Biochemist: The target is flavin reductase from Cupriavidus: MIPALAPLPYDTQACNDSGQDDPARAISHDGAARRALRDALGQFATGVTIVTAADADGQPVGVTINAFTSVSLAPPLLLWCLARSSGSLAALRAAPCHAINVLGSGQQALCRRFAARGADRFAGVDCRPGPFGTVLSGGTLAYFICRHHSVRVVGDHVIFVVEVVAYGSTPGAPLVFHAGGFEVPAP

The starting minibinder is: GLSKEERRRRAKAEKDKRSNEFVRLYRQLLAIAAREGGEETEEYREKYRQLMKAFAKHFKAHRAYLAEQ

Co-folded model of the target and the binder:
Amino acid sequence: MIPALAPLPYDTQACNDSGQDDPARAISHDGAARRALRDALGQFATGVTIVTAADADGQPVGVTINAFTSVSLAPPLLLWCLARSSGSLAALRAAPCHAINVLGSGQQALCRRFAARGADRFAGVDCRPGPFGTVLSGGTLAYFICRHHSVRVVGDHVIFVVEVVAYGSTPGAPLVFHAGGFEVPAP
Amino acid sequence: GLSKEERRRRAKAEKDKRSNEFVRLYRQLLAIAAREGGEETEEYREKYRQLMKAFAKHFKAHRAYLAEQ
Repeated sequence: MIPALAPLPYDTQACNDSGQDDPARAISHDGAARRALRDALGQFATGVTIVTAADADGQPVGVTINAFTSVSLAPPLLLWCLARSSGSLAALRAAPCHAINVLGSGQQALCRRFAARGADRFAGVDCRPGPFGTVLSGGTLAYFICRHHSVRVVGDHVIFVVEVVAYGSTPGAPLVFHAGGFEVPAP
Repeated sequence: GLSKEERRRRAKAEKDKRSNEFVRLYRQLLAIAAREGGEETEEYREKYRQLMKAFAKHFKAHRAYLAEQ
């Protein structure tokens, strides 16, 4: 259940009126409005996942995702979202299968590693690669092996609806993302 | 020649076929792996090779489907 969010007013991107040499007036409300929305959305605490796949050469790819939810139990469907600007989009869209790894509280470093720009995401990572994606170890609470059900571009993101074909879990304390930071919920 | 809609239907059908074959083989691999020591057997290695071939076909069909979108 997602609360109704008011859309940003269409005039939040107002052009400056006549003072183009005035730096204070040149500051766009568009950036401030987007930051304010992002801050409000951040009040909805989430877990954290890393979505992984294999590219055409069998090399692992992966990205940190907190925009994840269940959709259906029968059939077993999940949903996750990726920014269109992500450098991982082409590989993840082209891969027909992937793994979704739910992070435990001790995996903040792994979370940051797969969120950061850089080429060396998998070096030294405790994992089991496969054609469906890479299952991560070292405190991961759950994994879901999935195939694409549907993929849709919506605004500035891509929605992946995926069908679970296998899964496993080990209960533990989750890594939580809230208000732009990480938390470990009380037991 | 074939219309754009007919090319899309055929690409989707091939993608679905390859997807179902890949998932079937994956489930068979998991069944072998569930046995004690199952991942250390020749049966597992042979199934894994079959799975990798099916993955390549699935990947190819998926990309062809995306190209028809």

Structural biologist: All structures and outcomes here come from computation rather than experiment.

Biochemist: Take N20W/F55L/H62W. Binder N20 hydrogen-bonds to target R147, F55 rests on target P131, and H62 touches target A94, P96 and H148 while hydrogen-bonding to the R93 backbone. Is this variant a downgrade from the start?

Structural biologist: Yes, a large predicted downgrade, so the start remains the baseline. The variant cannot be placed reliably on the target. Two bulky tryptophans may be hard to accommodate, but no single substitution can be blamed.

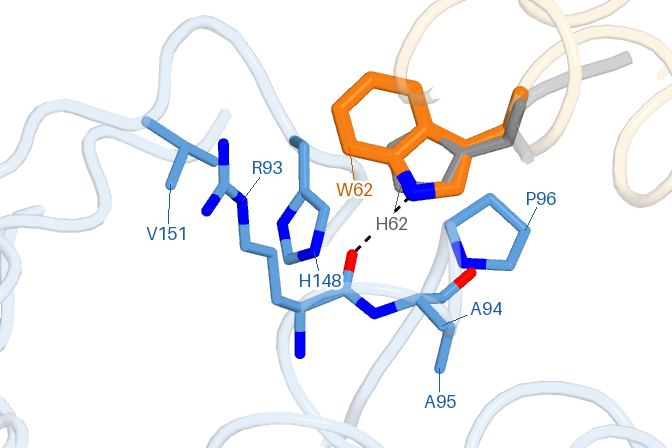
Binder H62W near target R93, A94, P96 and H148, with the old side chain gray, the new one orange and target residues blue. Dashes in these pictures mark polar contacts in a single prediction; the text goes by what most predictions agree on, which may be fewer bonds.

Biochemist: In the binder's first helix, F22 lies against target C97 and P131. F22I binds about as well as the baseline: true or false?

Structural biologist: False; predicted binding is weaker. I22 touches target F132 instead, while binder F55 picks up C97 and Y26 loses target A166. The smaller, branched side chain probably cannot fill the ring's place.

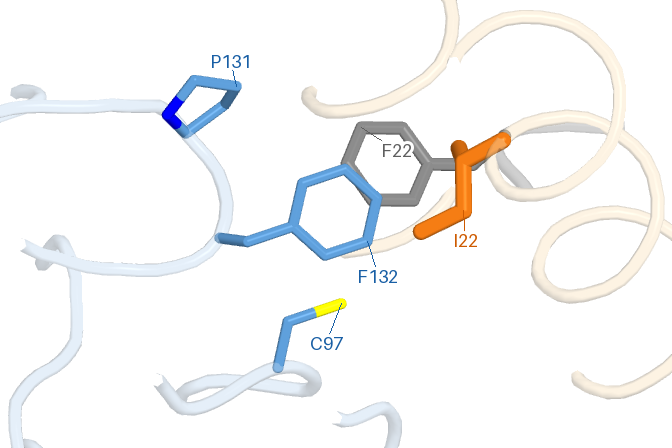
Binder F22I with target C97, P131 and F132.

Biochemist: What happens with N20D, at the first-helix position that hydrogen-bonds to target R147?

Structural biologist: Predicted binding improves, and this becomes the baseline. The hydrogen bond becomes a salt bridge, probably helping because aspartate keeps asparagine's reach while adding a charge opposite to arginine's.

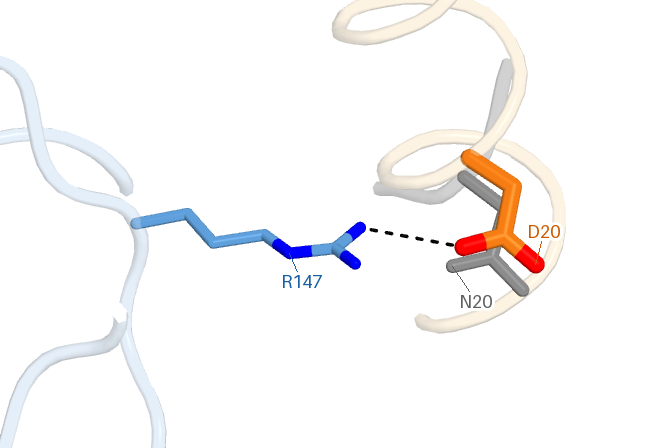
Binder N20D with target R147.

Biochemist: In the second helix, binder F59 covers target D55, A56, A94, A95 and P96. Does F59Y bind more tightly?

Structural biologist: No, modelled binding is essentially unchanged, so the baseline stays. Tyrosine keeps those contacts and hydrogen-bonds to the A56 backbone, which may only repay the cost of taking its hydroxyl out of water.

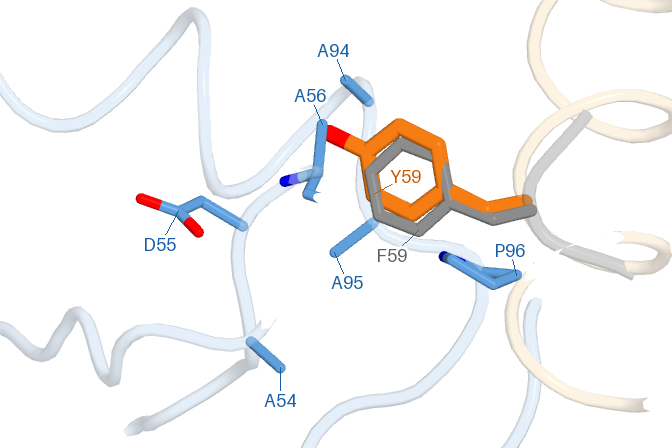
Binder F59Y with target D55, A56 and P96.

Biochemist: H58L/F59Y/H62F combines that substitution with two nearby. Binder H58 touches target P96, and H62 meets target R93, A94, P96 and H148. True or false: this would outperform the baseline.

Structural biologist: True, by prediction, and all three join N20D in the baseline. L58 keeps P96, and Y59 bonds to the A56 backbone but leaves A94 and A95. F62 gives up the R93 hydrogen bond and covers target A94, A95, P96 and H148. Nonpolar side chains plausibly suit this alanine and proline patch. Since F59Y alone is neutral, the histidine replacements seem to matter, though their shares are unknown.

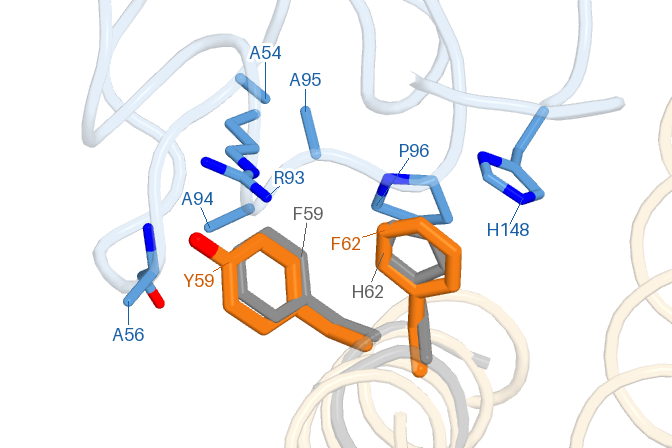
Binder F59Y/H62F with target A56, A94, P96 and H148.

Biochemist: Binder Y44 grazes target R128, Y48 skims target P129 through P131, and F62 covers the patch just described. Is Y44D/Y48Q/F62V likely to be harmful?

Structural biologist: Yes, predicted binding is far weaker. D44 and Q48 make no lasting contact, V62 reaches only target A94 and P96, and binder E39 loses its salt bridge to target R128. Shrinking residue 62 is a plausible cause, but losing the tyrosines may also count.

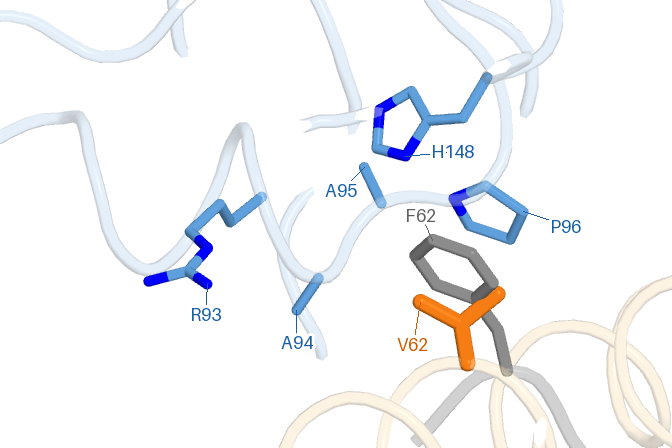
Binder F62V with target A94, A95, P96 and H148.

Biochemist: Binder L30 brushes target A166, loop residue E39 pairs with target R128, and F55 contacts target A54, P96 and P131. Should L30Y/E39R/F55L be considered a downgrade?

Structural biologist: Yes, a predicted downgrade. Neither Y30 nor R39 holds a contact, L55 retains only P131, and binder Y59 loses its backbone hydrogen bond. The charge reversal and the missing ring could both contribute.

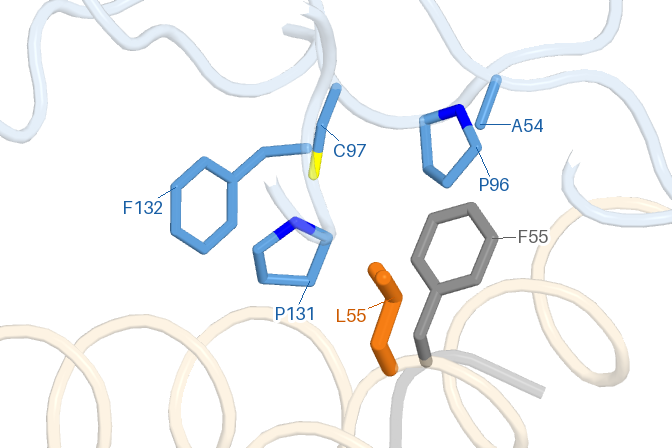
Binder F55L with target A54, P96 and P131.

Biochemist: Binder Y26 sits on target F132 and I145, T41 in the loop has no stable partner, and Y59 meets target D55, A56 and P96. Y26F/T41S/Y59M and the baseline bind about equally: true or false?

Structural biologist: True, as computed, and the baseline stands. F26 adds target V165 and A166, S41 stays unengaged, and M59 keeps only P96. Either the ring at 59 is dispensable or gains elsewhere offset its loss.

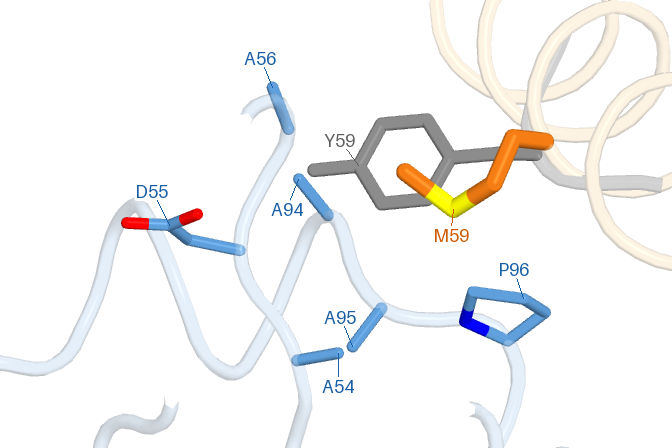
Binder Y59M with target D55, A56 and P96.

Biochemist: What happens with Y26F/L58F/F62H? Binder Y26 starts on target F132 and I145, L58 on P96, and F62 on A94 through P96 and H148.

Structural biologist: Binding is expected to deteriorate. F26 adds target V165, F58 adds R147, and H62 regains the R93 backbone bond but loses A95. Binder E39 also loses its salt bridge. This fits a preference for phenylalanine at 62, although the larger residue at 58 could be responsible.

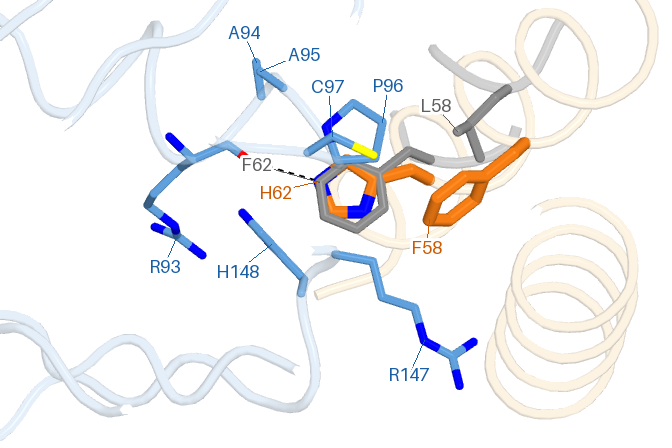
Binder L58F/F62H with target R93, P96, R147 and H148.

Biochemist: Binder D20 forms a salt bridge with target R147. Does D20E bind more tightly?

Structural biologist: No, modelled binding is weaker. E20 makes the same bridge, so the contacts don't explain it. Perhaps the longer, more flexible side chain costs more to hold still.

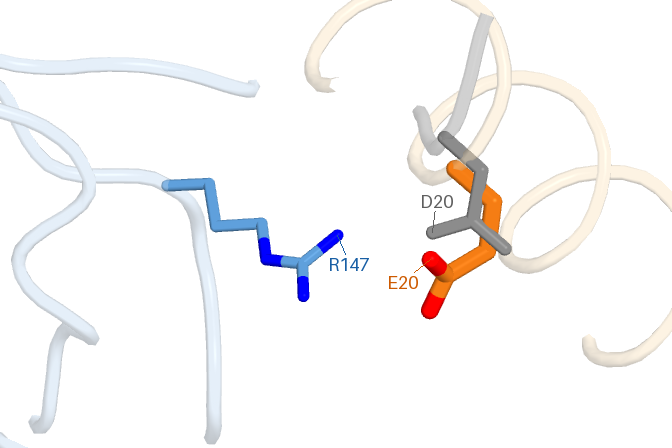
Binder D20E with target R147.

Biochemist: L51, in the binder's second helix, leans on target P131. True or false: L51V would outperform the baseline.

Structural biologist: False; they are predicted to tie, and L51 stays. The shorter valine has no persistent target contact, suggesting that this one contributes little.

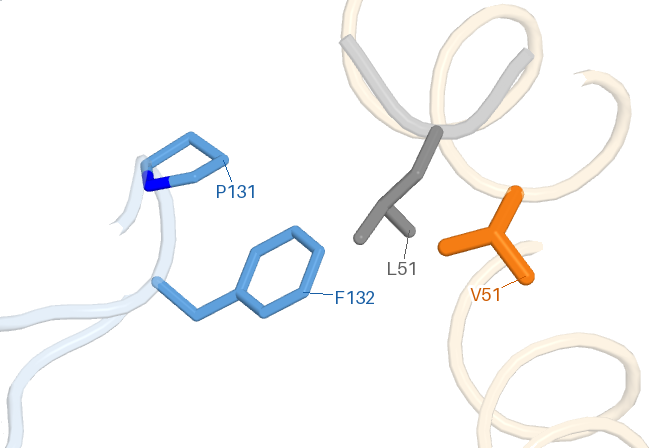
Binder L51V with target P131 and F132.

Biochemist: Near that helix's end, binder L66 touches target A94. Is L66F likely to hurt?

Structural biologist: Yes, it is predicted to. F66 leaves A94 and only grazes target R93. The rigid ring may not settle where leucine does.

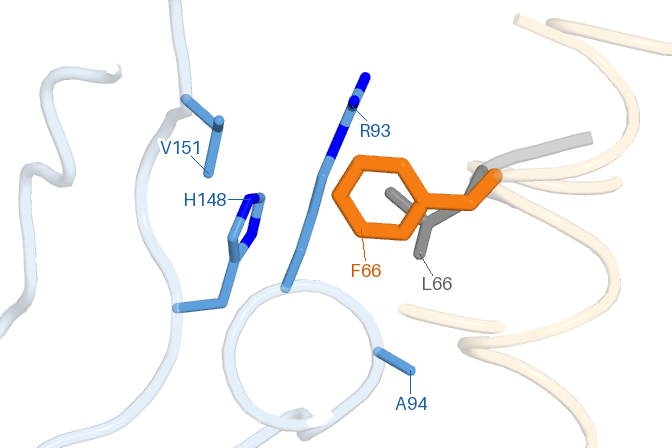
Binder L66F with target R93 and A94.

Biochemist: Back in the first helix, binder V23 nestles against target R147 and V165. Would V23E be a downgrade?

Structural biologist: Yes, a large one in the predictions, even though E23 forms a salt bridge with R147 and still touches V165. Partly burying a charge beside valine probably costs more than the bridge returns, especially with binder D20 already available to that arginine.

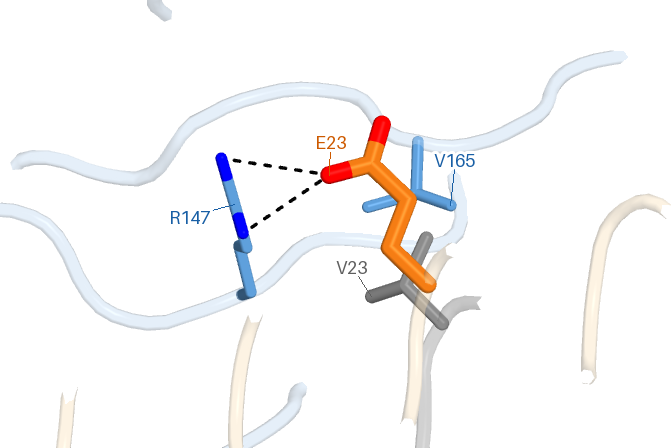
Binder V23E with target R147 and V165.

Biochemist: Y26F alone removes the hydroxyl from the binder ring on target F132 and I145. Is it true that this variant and the baseline bind about equally?

Structural biologist: True, the predictions are level, so Y26 stays. F26 keeps both contacts and adds target V165 and A166. The hydroxyl appears unnecessary, and the extra contacts bring no evident benefit.

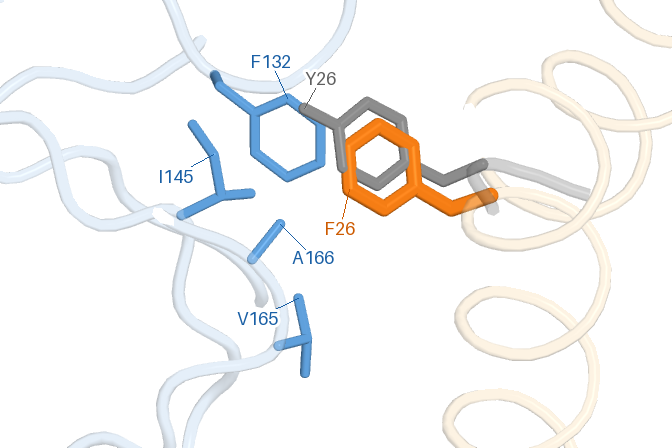
Binder Y26F with target F132, I145, V165 and A166.

Biochemist: What happens when V23W replaces the binder valine lying against target R147 and V165?

Structural biologist: Predicted binding stays level, and V23 is retained. W23 keeps both partners and adds target C97, F132, I145 and C146. The site seems to accept nonpolar bulk, but binder R27 now lies near target R147, and their repulsion may cancel any gain.

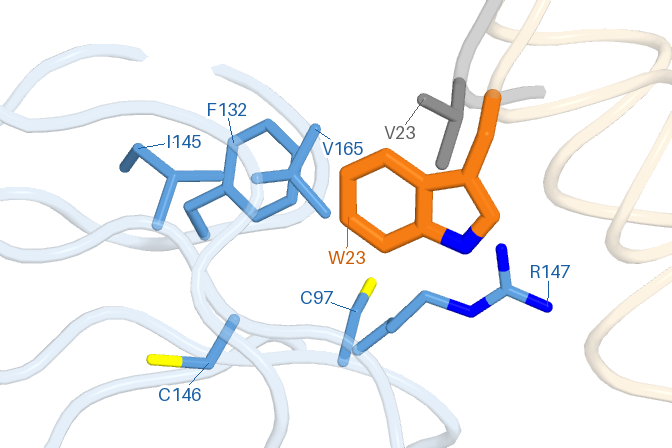
Binder V23W with target C97, F132, I145, R147 and V165.

Biochemist: Which design is best overall?

Structural biologist: N20D/H58L/F59Y/H62F, which has a confidently modelled interface and is predicted to bind far better than the start: GLSKEERRRRAKAEKDKRSDEFVRLYRQLLAIAAREGGEETEEYREKYRQLMKAFAKLYKAFRAYLAEQ

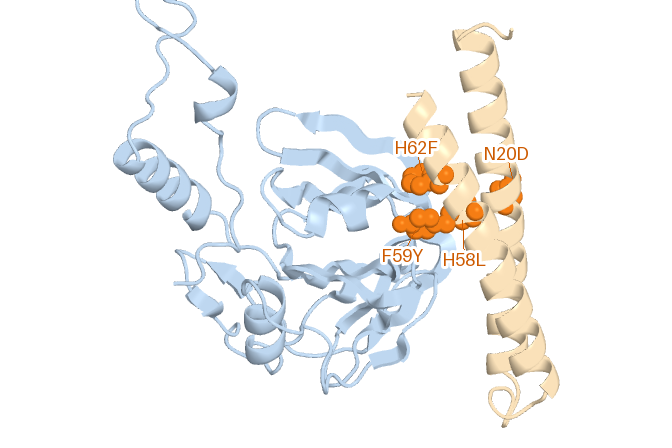
The whole final complex, with the target pale blue, the binder pale orange and side chains differing from the start as orange spheres.

Biochemist: What does this target want from a binder?

Structural biologist: The predictions favor a largely nonpolar face flanked by acidic residues. Binder position 20 does best with aspartate against target R147, which also hydrogen-bonds to binder S19. Binder E39 pairs with target R128, though its contribution is never isolated.

On the first helix, they favor phenylalanine at 22 against target C97, P131 and F132, a nonpolar residue at 23, and either tyrosine or phenylalanine at 26. On the second, they favor F55, L58 and F62 around target P96, on evidence from combined substitutions, and leucine at 66. Binder positions 51 and 59 look more forgiving.

They argue against glutamate at 20 and especially 23, isoleucine at 22, phenylalanine at 66, and combinations that remove the rings at 55 or 62. An added contact, even a salt bridge, does not by itself mean better predicted binding.